A helical minibinder against a Bacteroidota cytochrome c

The starting design is a 65-residue minibinder that lays two helices against a cytochrome c from Bacteroidota. Every structure and outcome described here comes from computational prediction, and none has been measured.

Target sequence, possibly a single domain of the protein: MASCGGSSDKPQNTSSAKPKSMIKDEPKADPKGIGEVKNVTLTDPLEESMIASGKAIYEMKCAACHKLTDQRVVGPGWAGVTNKRRPEWVMNMITNVDVMLEEDPVAQKLLEECLTRMPNQAVSIGDARSILEFMRKNDVDQVGKKDEAAK

Starting binder sequence: NLPEFDPEYLEYLLENFLDAREDLRRELEAGGRGDLADYYEREMYDAFYDFQQYAQYEYEYLVSQ

Folding the sequences together gives this model.
Amino acid sequence: MASCGGSSDKPQNTSSAKPKSMIKDEPKADPKGIGEVKNVTLTDPLEESMIASGKAIYEMKCAACHKLTDQRVVGPGWAGVTNKRRPEWVMNMITNVDVMLEEDPVAQKLLEECLTRMPNQAVSIGDARSILEFMRKNDVDQVGKKDEAAK
Amino acid sequence: NLPEFDPEYLEYLLENFLDAREDLRRELEAGGRGDLADYYEREMYDAFYDFQQYAQYEYEYLVSQ
Repeated sequence: MASCGGSSDKPQNTSSAKPKSMIKDEPKADPKGIGEVKNVTLTDPLEESMIASGKAIYEMKCAACHKLTDQRVVGPGWAGVTNKRRPEWVMNMITNVDVMLEEDPVAQKLLEECLTRMPNQAVSIGDARSILEFMRKNDVDQVGKKDEAAK
Repeated sequence: NLPEFDPEYLEYLLENFLDAREDLRRELEAGGRGDLADYYEREMYDAFYDFQQYAQYEYEYLVSQ
């Protein structure tokens, strides 16, 4: 993947040299990512049944490549993820990975750092929501706070 | 009756992948973007595929018990 840089981001303002903005569309990255997941409702206390389901899915599909700490093995460790990424972004990364890797600048930067595409695991939106609840629990366990990116 | 899952073999496959990825990383950091980088990338994904398939076997083995 070519490097991304601030110079590849299109300016939003129209001060470029063209008679009107020739910058196609609104070029800003959507912090919710790209995919079917548009709005996620987060509640407290954490839902124990979703934590248990998400942990089981993590162990079966994710743990080979992702640690719960901040350690990178194949892909990034999960510690702090709900404090850095919107819940919609996380769920779209899980359920819409190929499009996210092709079009989302945060996902592209992670690919450049890890050099290895995350495979599509065919995770349903419901299962992704359970994985997210487990990630929320893990952030409390690992770094003492969760959901900072959803504020 | 699936053959028993071997976690040491999974670790061996992971180590092969990580070694191949490091070869690619070193080539890219040296500025190489040509045929050698393409070769290392292919080798990395071949090793990743072997690792991923065996990691998936762990799941299939557990479900079959």

On the binder's first helix, L14 rests against target V73, and F17 against target V74 and T116. Binder R21 hydrogen-bonds to the target backbone at V73, V74 and C114, while binder R25 does so at E113. Both arginines, along with binder L24 and L28, gather around target L115.

On the second helix, M44 and Y45 meet the target loop from L115 to R117. Binder F48 sits against target C65, V74, T116 and P119, binder F51 against target A64, and binder Y59 against target M60.

Every mutation is in the binder. Each variant is compared with its parent, the best design up to that point.

Q: What does R21L do in the first helix?

A: The modelled interface deteriorates sharply, and the starting design remains the parent. Arginine bonds to the target backbone at V73, V74 and C114 and leans against target V74 and L115. With leucine, the binder cannot be placed reliably. The likely reason is that this shorter, nonpolar side chain has no hydrogen-bond donors to offer the backbone.

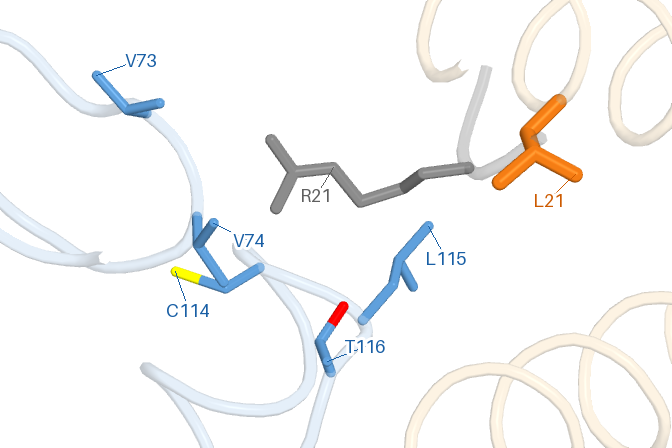
R21L overlaid on the parent's pose near target V73, V74, C114, L115 and T116, with the old side chain gray, the new one orange and target residues blue. Here and below, any dashes link polar atoms that lie close in one sampled model; a bond that most other predictions lack is treated as absent in the text.

Q: How does F5P, in a loop near the binder's N-terminus, fare?

A: It ranks better and becomes the parent. Neither residue keeps up any contact with the target, so contacts do not explain the gain. Proline restricts backbone motion and might steady the approach to the first helix.

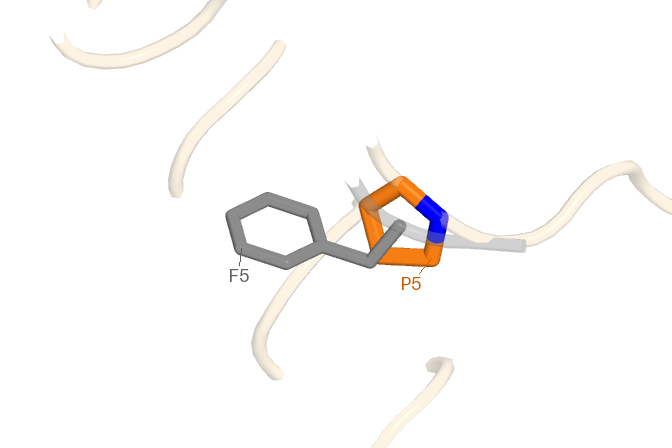
F5P with the old binder overlaid on the new pose and no target residue near enough to show.

Q: What follows from Y59Q in the second helix?

A: Predicted affinity is about the same, and the parent keeps tyrosine. Here the ring lies against target E59 and M60, whereas glutamine meets only M60. The contact with target E59 appears dispensable, at least with glutamine in this position.

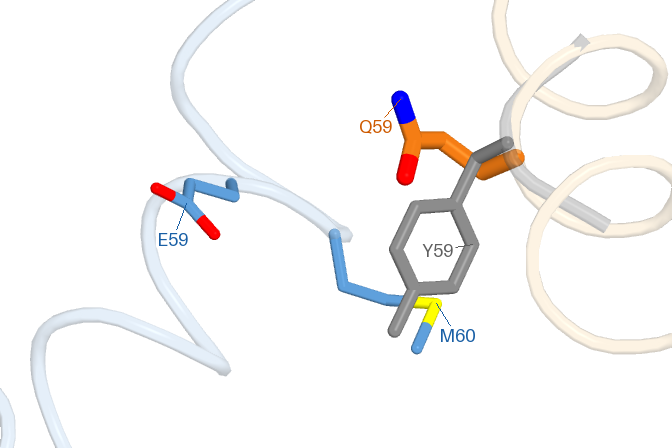
Y59Q beside target E59 and M60, with the old binder overlaid on the new pose.

Q: What is the effect of F48M, midway along the second helix?

A: This mutation is expected to hurt and is set aside. Phenylalanine spans target C65, V74, T116 and P119, while methionine retains only T116 and P119. Binder R25 also loses its hydrogen bond to the backbone of target E113. A narrow, flexible chain seems to cover this largely nonpolar patch less well than a flat ring.

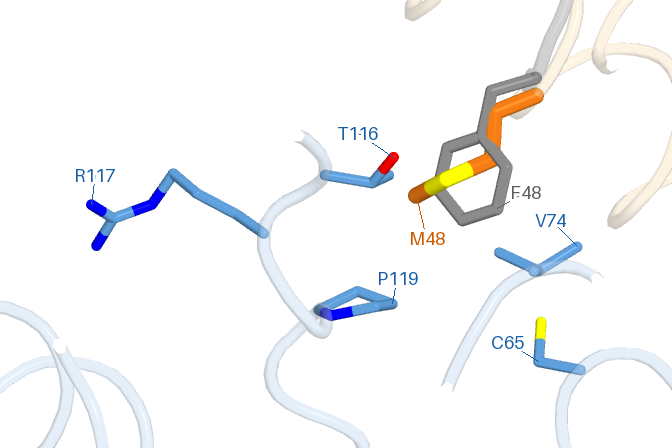
F48M among target C65, V74, T116, R117 and P119.

Q: And F51Y, one helical turn farther along?

A: The modelled interface improves, so F51Y joins F5P in the parent. Tyrosine preserves phenylalanine's contact with target A64 and adds a hydrogen bond to that residue's backbone. Since the side chains differ only by a hydroxyl group, the new bond is the probable source of the gain.

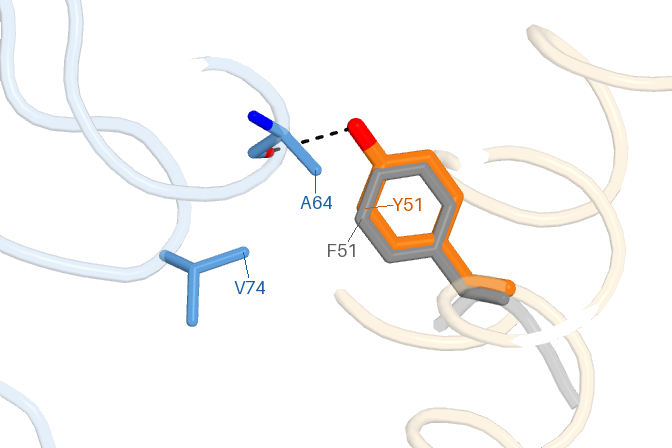
F51Y beside target A64 and V74.

Q: How does Y59L compare with this parent?

A: It ranks worse and is dropped. Leucine touches target M60 but gives up tyrosine's contact with target E59. Glutamine does the same without penalty, so that loss alone is not the explanation. A polar group may be preferable beside the glutamate. In this variant binder R21 also lies close to target R72, and repulsion between their positive charges could contribute.

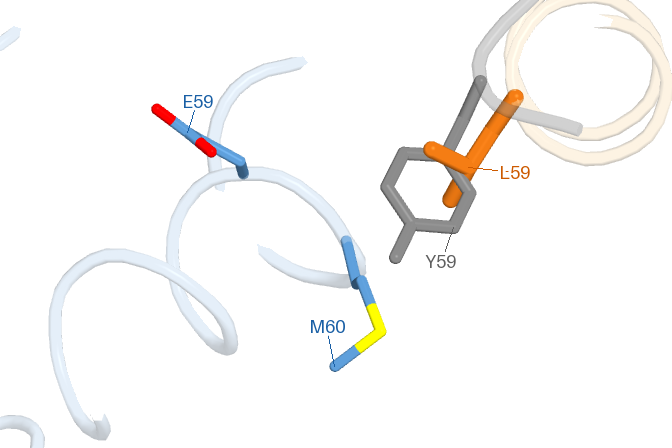
Y59L beside target E59 and M60.

Q: What does R21L do with F5P and F51Y in place?

A: Predicted affinity decreases steeply, and arginine stays. The parent's R21 bonds to the backbone of target V73, V74 and C114 and touches L115, whereas the variant has no dependable binding position. The gains elsewhere apparently cannot make up for losing this anchor.

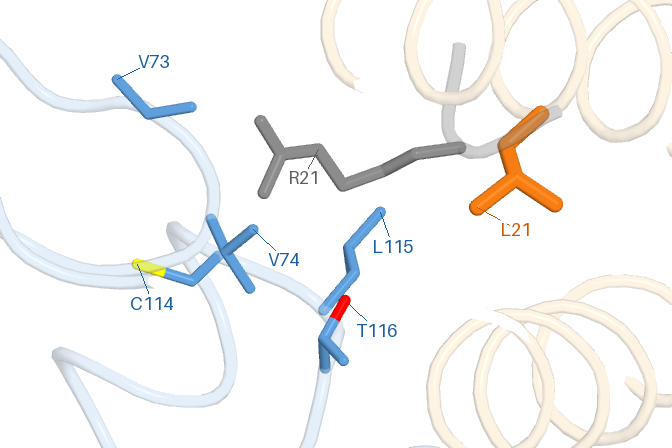
R21L overlaid on the parent's pose near target V73, V74, C114, L115 and T116.

Q: What happens with Y51T?

A: The variant ranks far worse, leaving the parent unchanged. Tyrosine both rests on target A64 and bonds to its backbone, but with threonine the arrangement of the complex becomes uncertain. Threonine also has a hydroxyl, though on a short, branched side chain that probably lacks the necessary reach and packing surface.

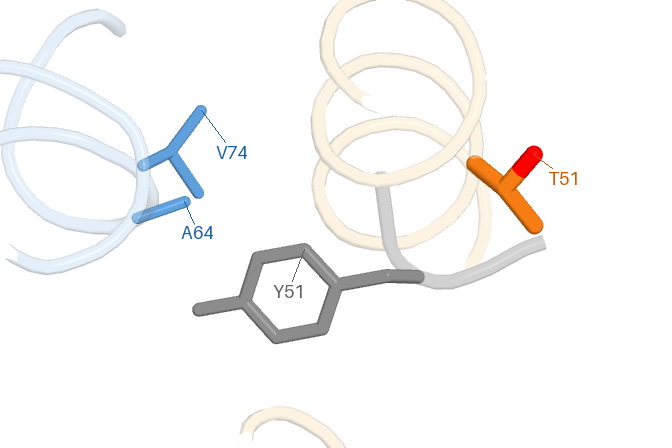
Y51T overlaid on the parent's pose beside target A64 and V74.

Q: How does L18V in the first helix fare?

A: The ranking holds about level, and leucine is retained. It only grazes target V73, and the smaller valine makes no lasting contact. Such a marginal interaction seems to contribute little.

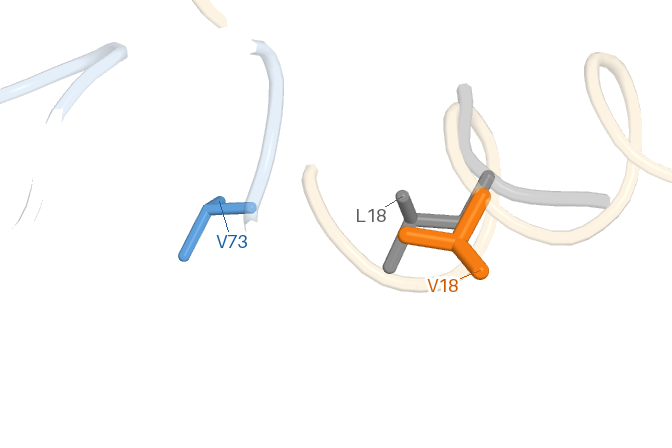
L18V near target V73.

Q: And L14D, one turn earlier?

A: It is expected to hurt badly and is discarded. Leucine makes a nonpolar contact with target V73, while the aspartate variant cannot be positioned with any certainty. Pressing a carboxylate against valine would strip away its water without supplying a polar partner, which plausibly explains the loss. Aspartate is also less favorable in a helix.

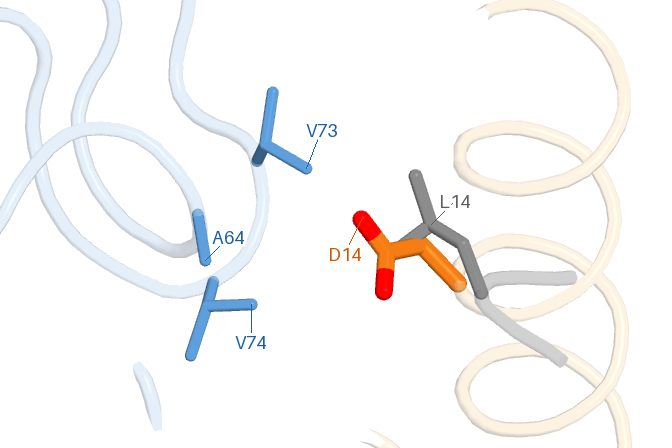
L14D overlaid on the parent's pose near target A64, V73 and V74.

Q: What comes of F48Y?

A: Predicted affinity decreases, so phenylalanine remains. Tyrosine keeps the contacts with target C65, V74 and T116 but loses P119. Its hydroxyl gains no hydrogen bond to the target here, unlike at binder position 51, and may push the ring out of its preferred seat.

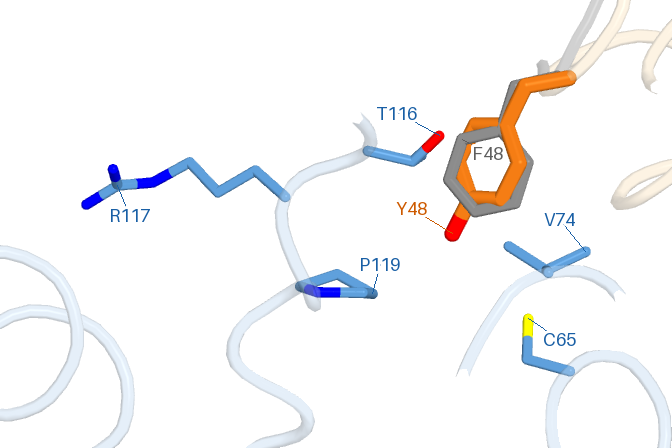
F48Y among target C65, V74, T116, R117 and P119.

Q: How does the interface respond to R21F?

A: The modelled interface deteriorates severely, and the mutation is not kept. Arginine's bonds to the backbone of target V73, V74 and C114 give way to a complex with no trustworthy arrangement. Phenylalanine is bulkier than leucine but likewise has no side-chain donor, suggesting that nonpolar bulk cannot replace those bonds.

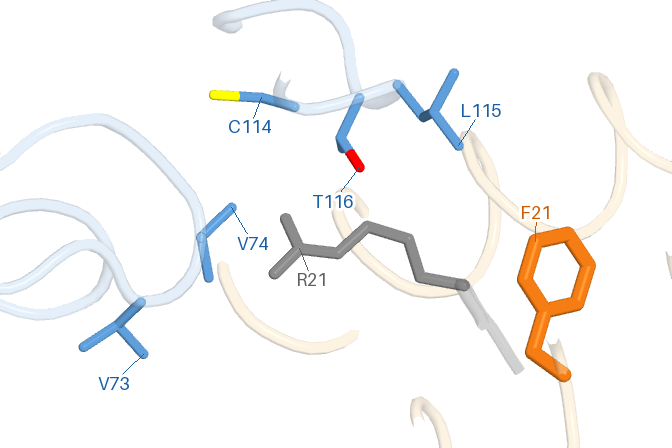
R21F overlaid on the parent's pose near target V73, V74, C114, L115 and T116.

Q: Where does F48W rank?

A: Far worse than the parent, which stands. Phenylalanine fits against target C65, V74, T116 and P119, but tryptophan yields no convincing placement of the binder. Its double ring may be too large. Taken with methionine and tyrosine, this suggests a site that selects for shape as well as hydrophobicity.

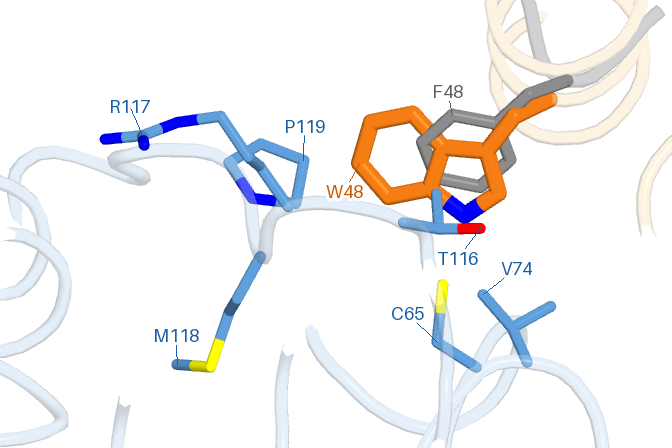
F48W overlaid on the parent's pose among target C65, V74, T116, R117, M118 and P119.

Q: What does A30R do at the end of the first helix?

A: Predicted affinity is essentially unchanged, and alanine stays. Neither side chain engages the target consistently. Nearby binder L28 regains the contact with target L115 seen in the starting design, without evident benefit.

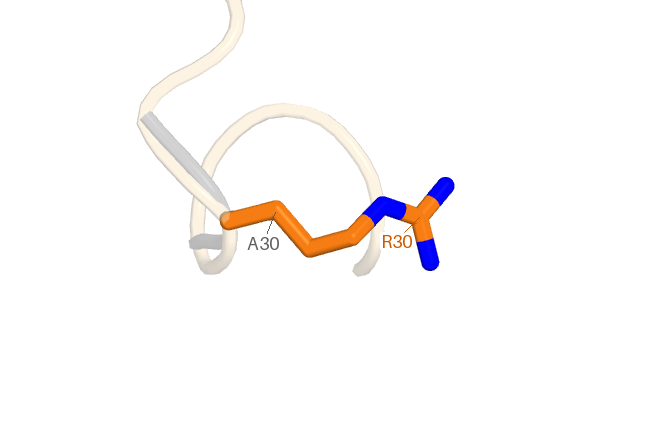
A30R, with no target residue near enough to show.

Q: What is the result of Q52L in the second helix?

A: Predicted affinity increases, and Q52L is carried forward with F5P and F51Y. Glutamine only brushes target P119, while leucine lightly touches A64, C65 and P119. A nonpolar side chain may better suit the edge of the patch occupied by binder F48 and Y51, although contacts this faint make the explanation tentative.

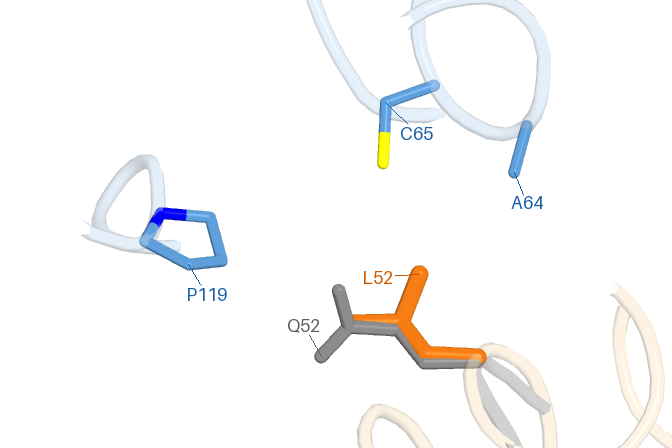
Q52L near target A64, C65 and P119, with the old binder overlaid on the new pose.

Q: How does L62R, near the binder's C-terminus, compare?

A: It ranks about level with the parent and is not adopted. Neither leucine nor arginine has a persistent target partner, so the added charge probably stays in solvent.

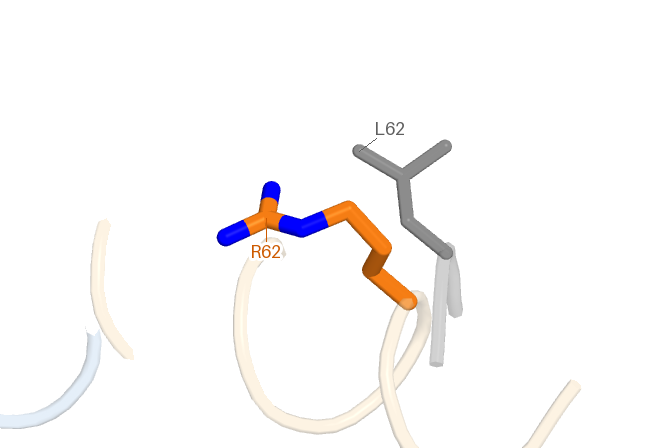
L62R, with no target residue within drawing distance.

Q: What about D38Q, early in the second helix?

A: It is expected neither to help nor to hurt, and aspartate is retained. The position has no stable target contact before or after, and its negative charge seems to matter little.

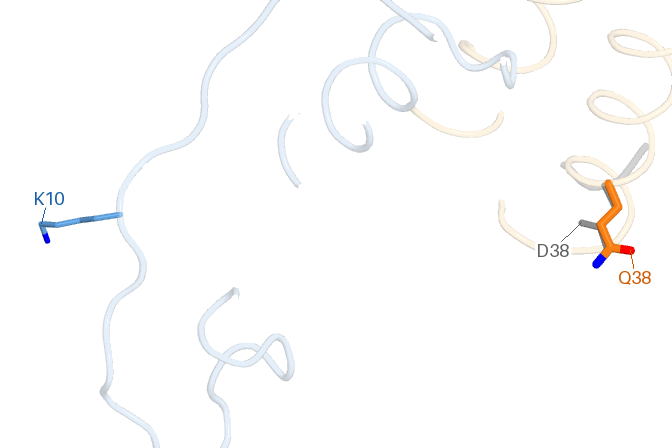
D38Q shown with target K10.

Q: What does R33S do in the loop between the helices?

A: The modelled interface is about as good as before, so the parent stays. Neither the long, charged arginine nor the small serine holds on to the target, consistent with a loop that mainly connects the helices.

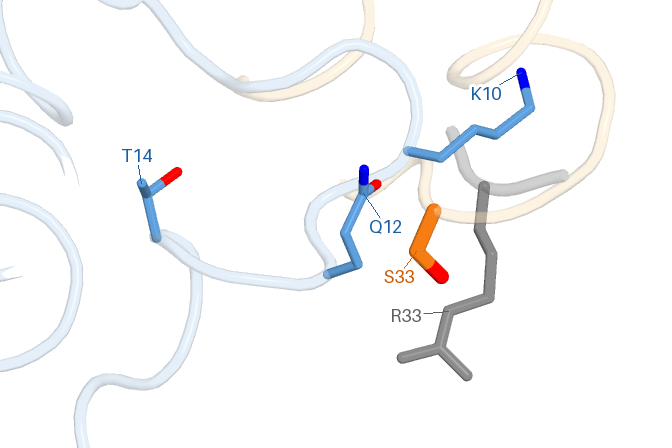
R33S shown with target K10, Q12 and T14.

Q: And G32K in the same loop?

A: The ranking hardly moves, and glycine is kept. Neither residue forms a sustained target contact, and the loop appears to tolerate the added side chain and charge.

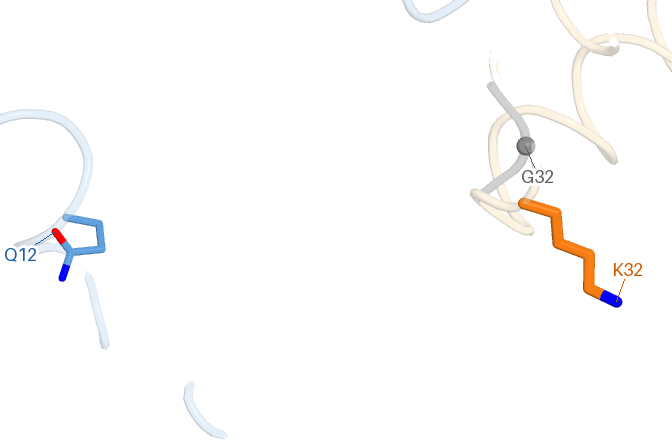
G32K shown with target Q12.

The best design overall carries F5P, F51Y and Q52L. It ranks far better than the start, and its interface is predicted with confidence.

Final binder sequence: NLPEPDPEYLEYLLENFLDAREDLRRELEAGGRGDLADYYEREMYDAFYDYLQYAQYEYEYLVSQ

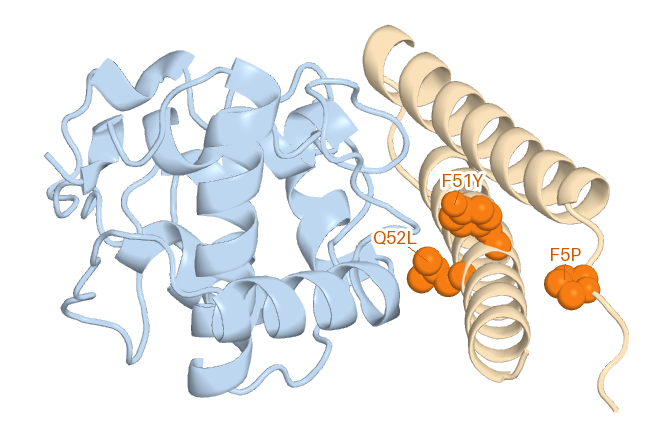
The final complex, with the target pale blue, the binder pale orange and the side chains that differ from the start as orange spheres.

The predictions favor a binder that combines hydrogen bonds to the target's backbone with closely fitted nonpolar packing. Binder position 21 favors arginine, whose long side chain reaches the backbone of target V73, V74 and C114. Position 51 favors tyrosine at target A64, position 48 phenylalanine against target C65, V74, T116 and P119, and position 14 a nonpolar residue such as leucine on target V73. Binder F17, L24, R25, M44 and Y45 complete the interface around target L115 and T116, though no variant tests them.

Beyond this core, the predictions favor proline at binder position 5, leucine at 52, and tyrosine or glutamine over leucine at 59. They are indifferent to the mutations tried at 18, 30, 32, 33, 38 and 62. They argue against nonpolar replacements at 21, aspartate at 14, a short side chain such as threonine at 51, and a more flexible, more polar or larger substitute for phenylalanine at 48.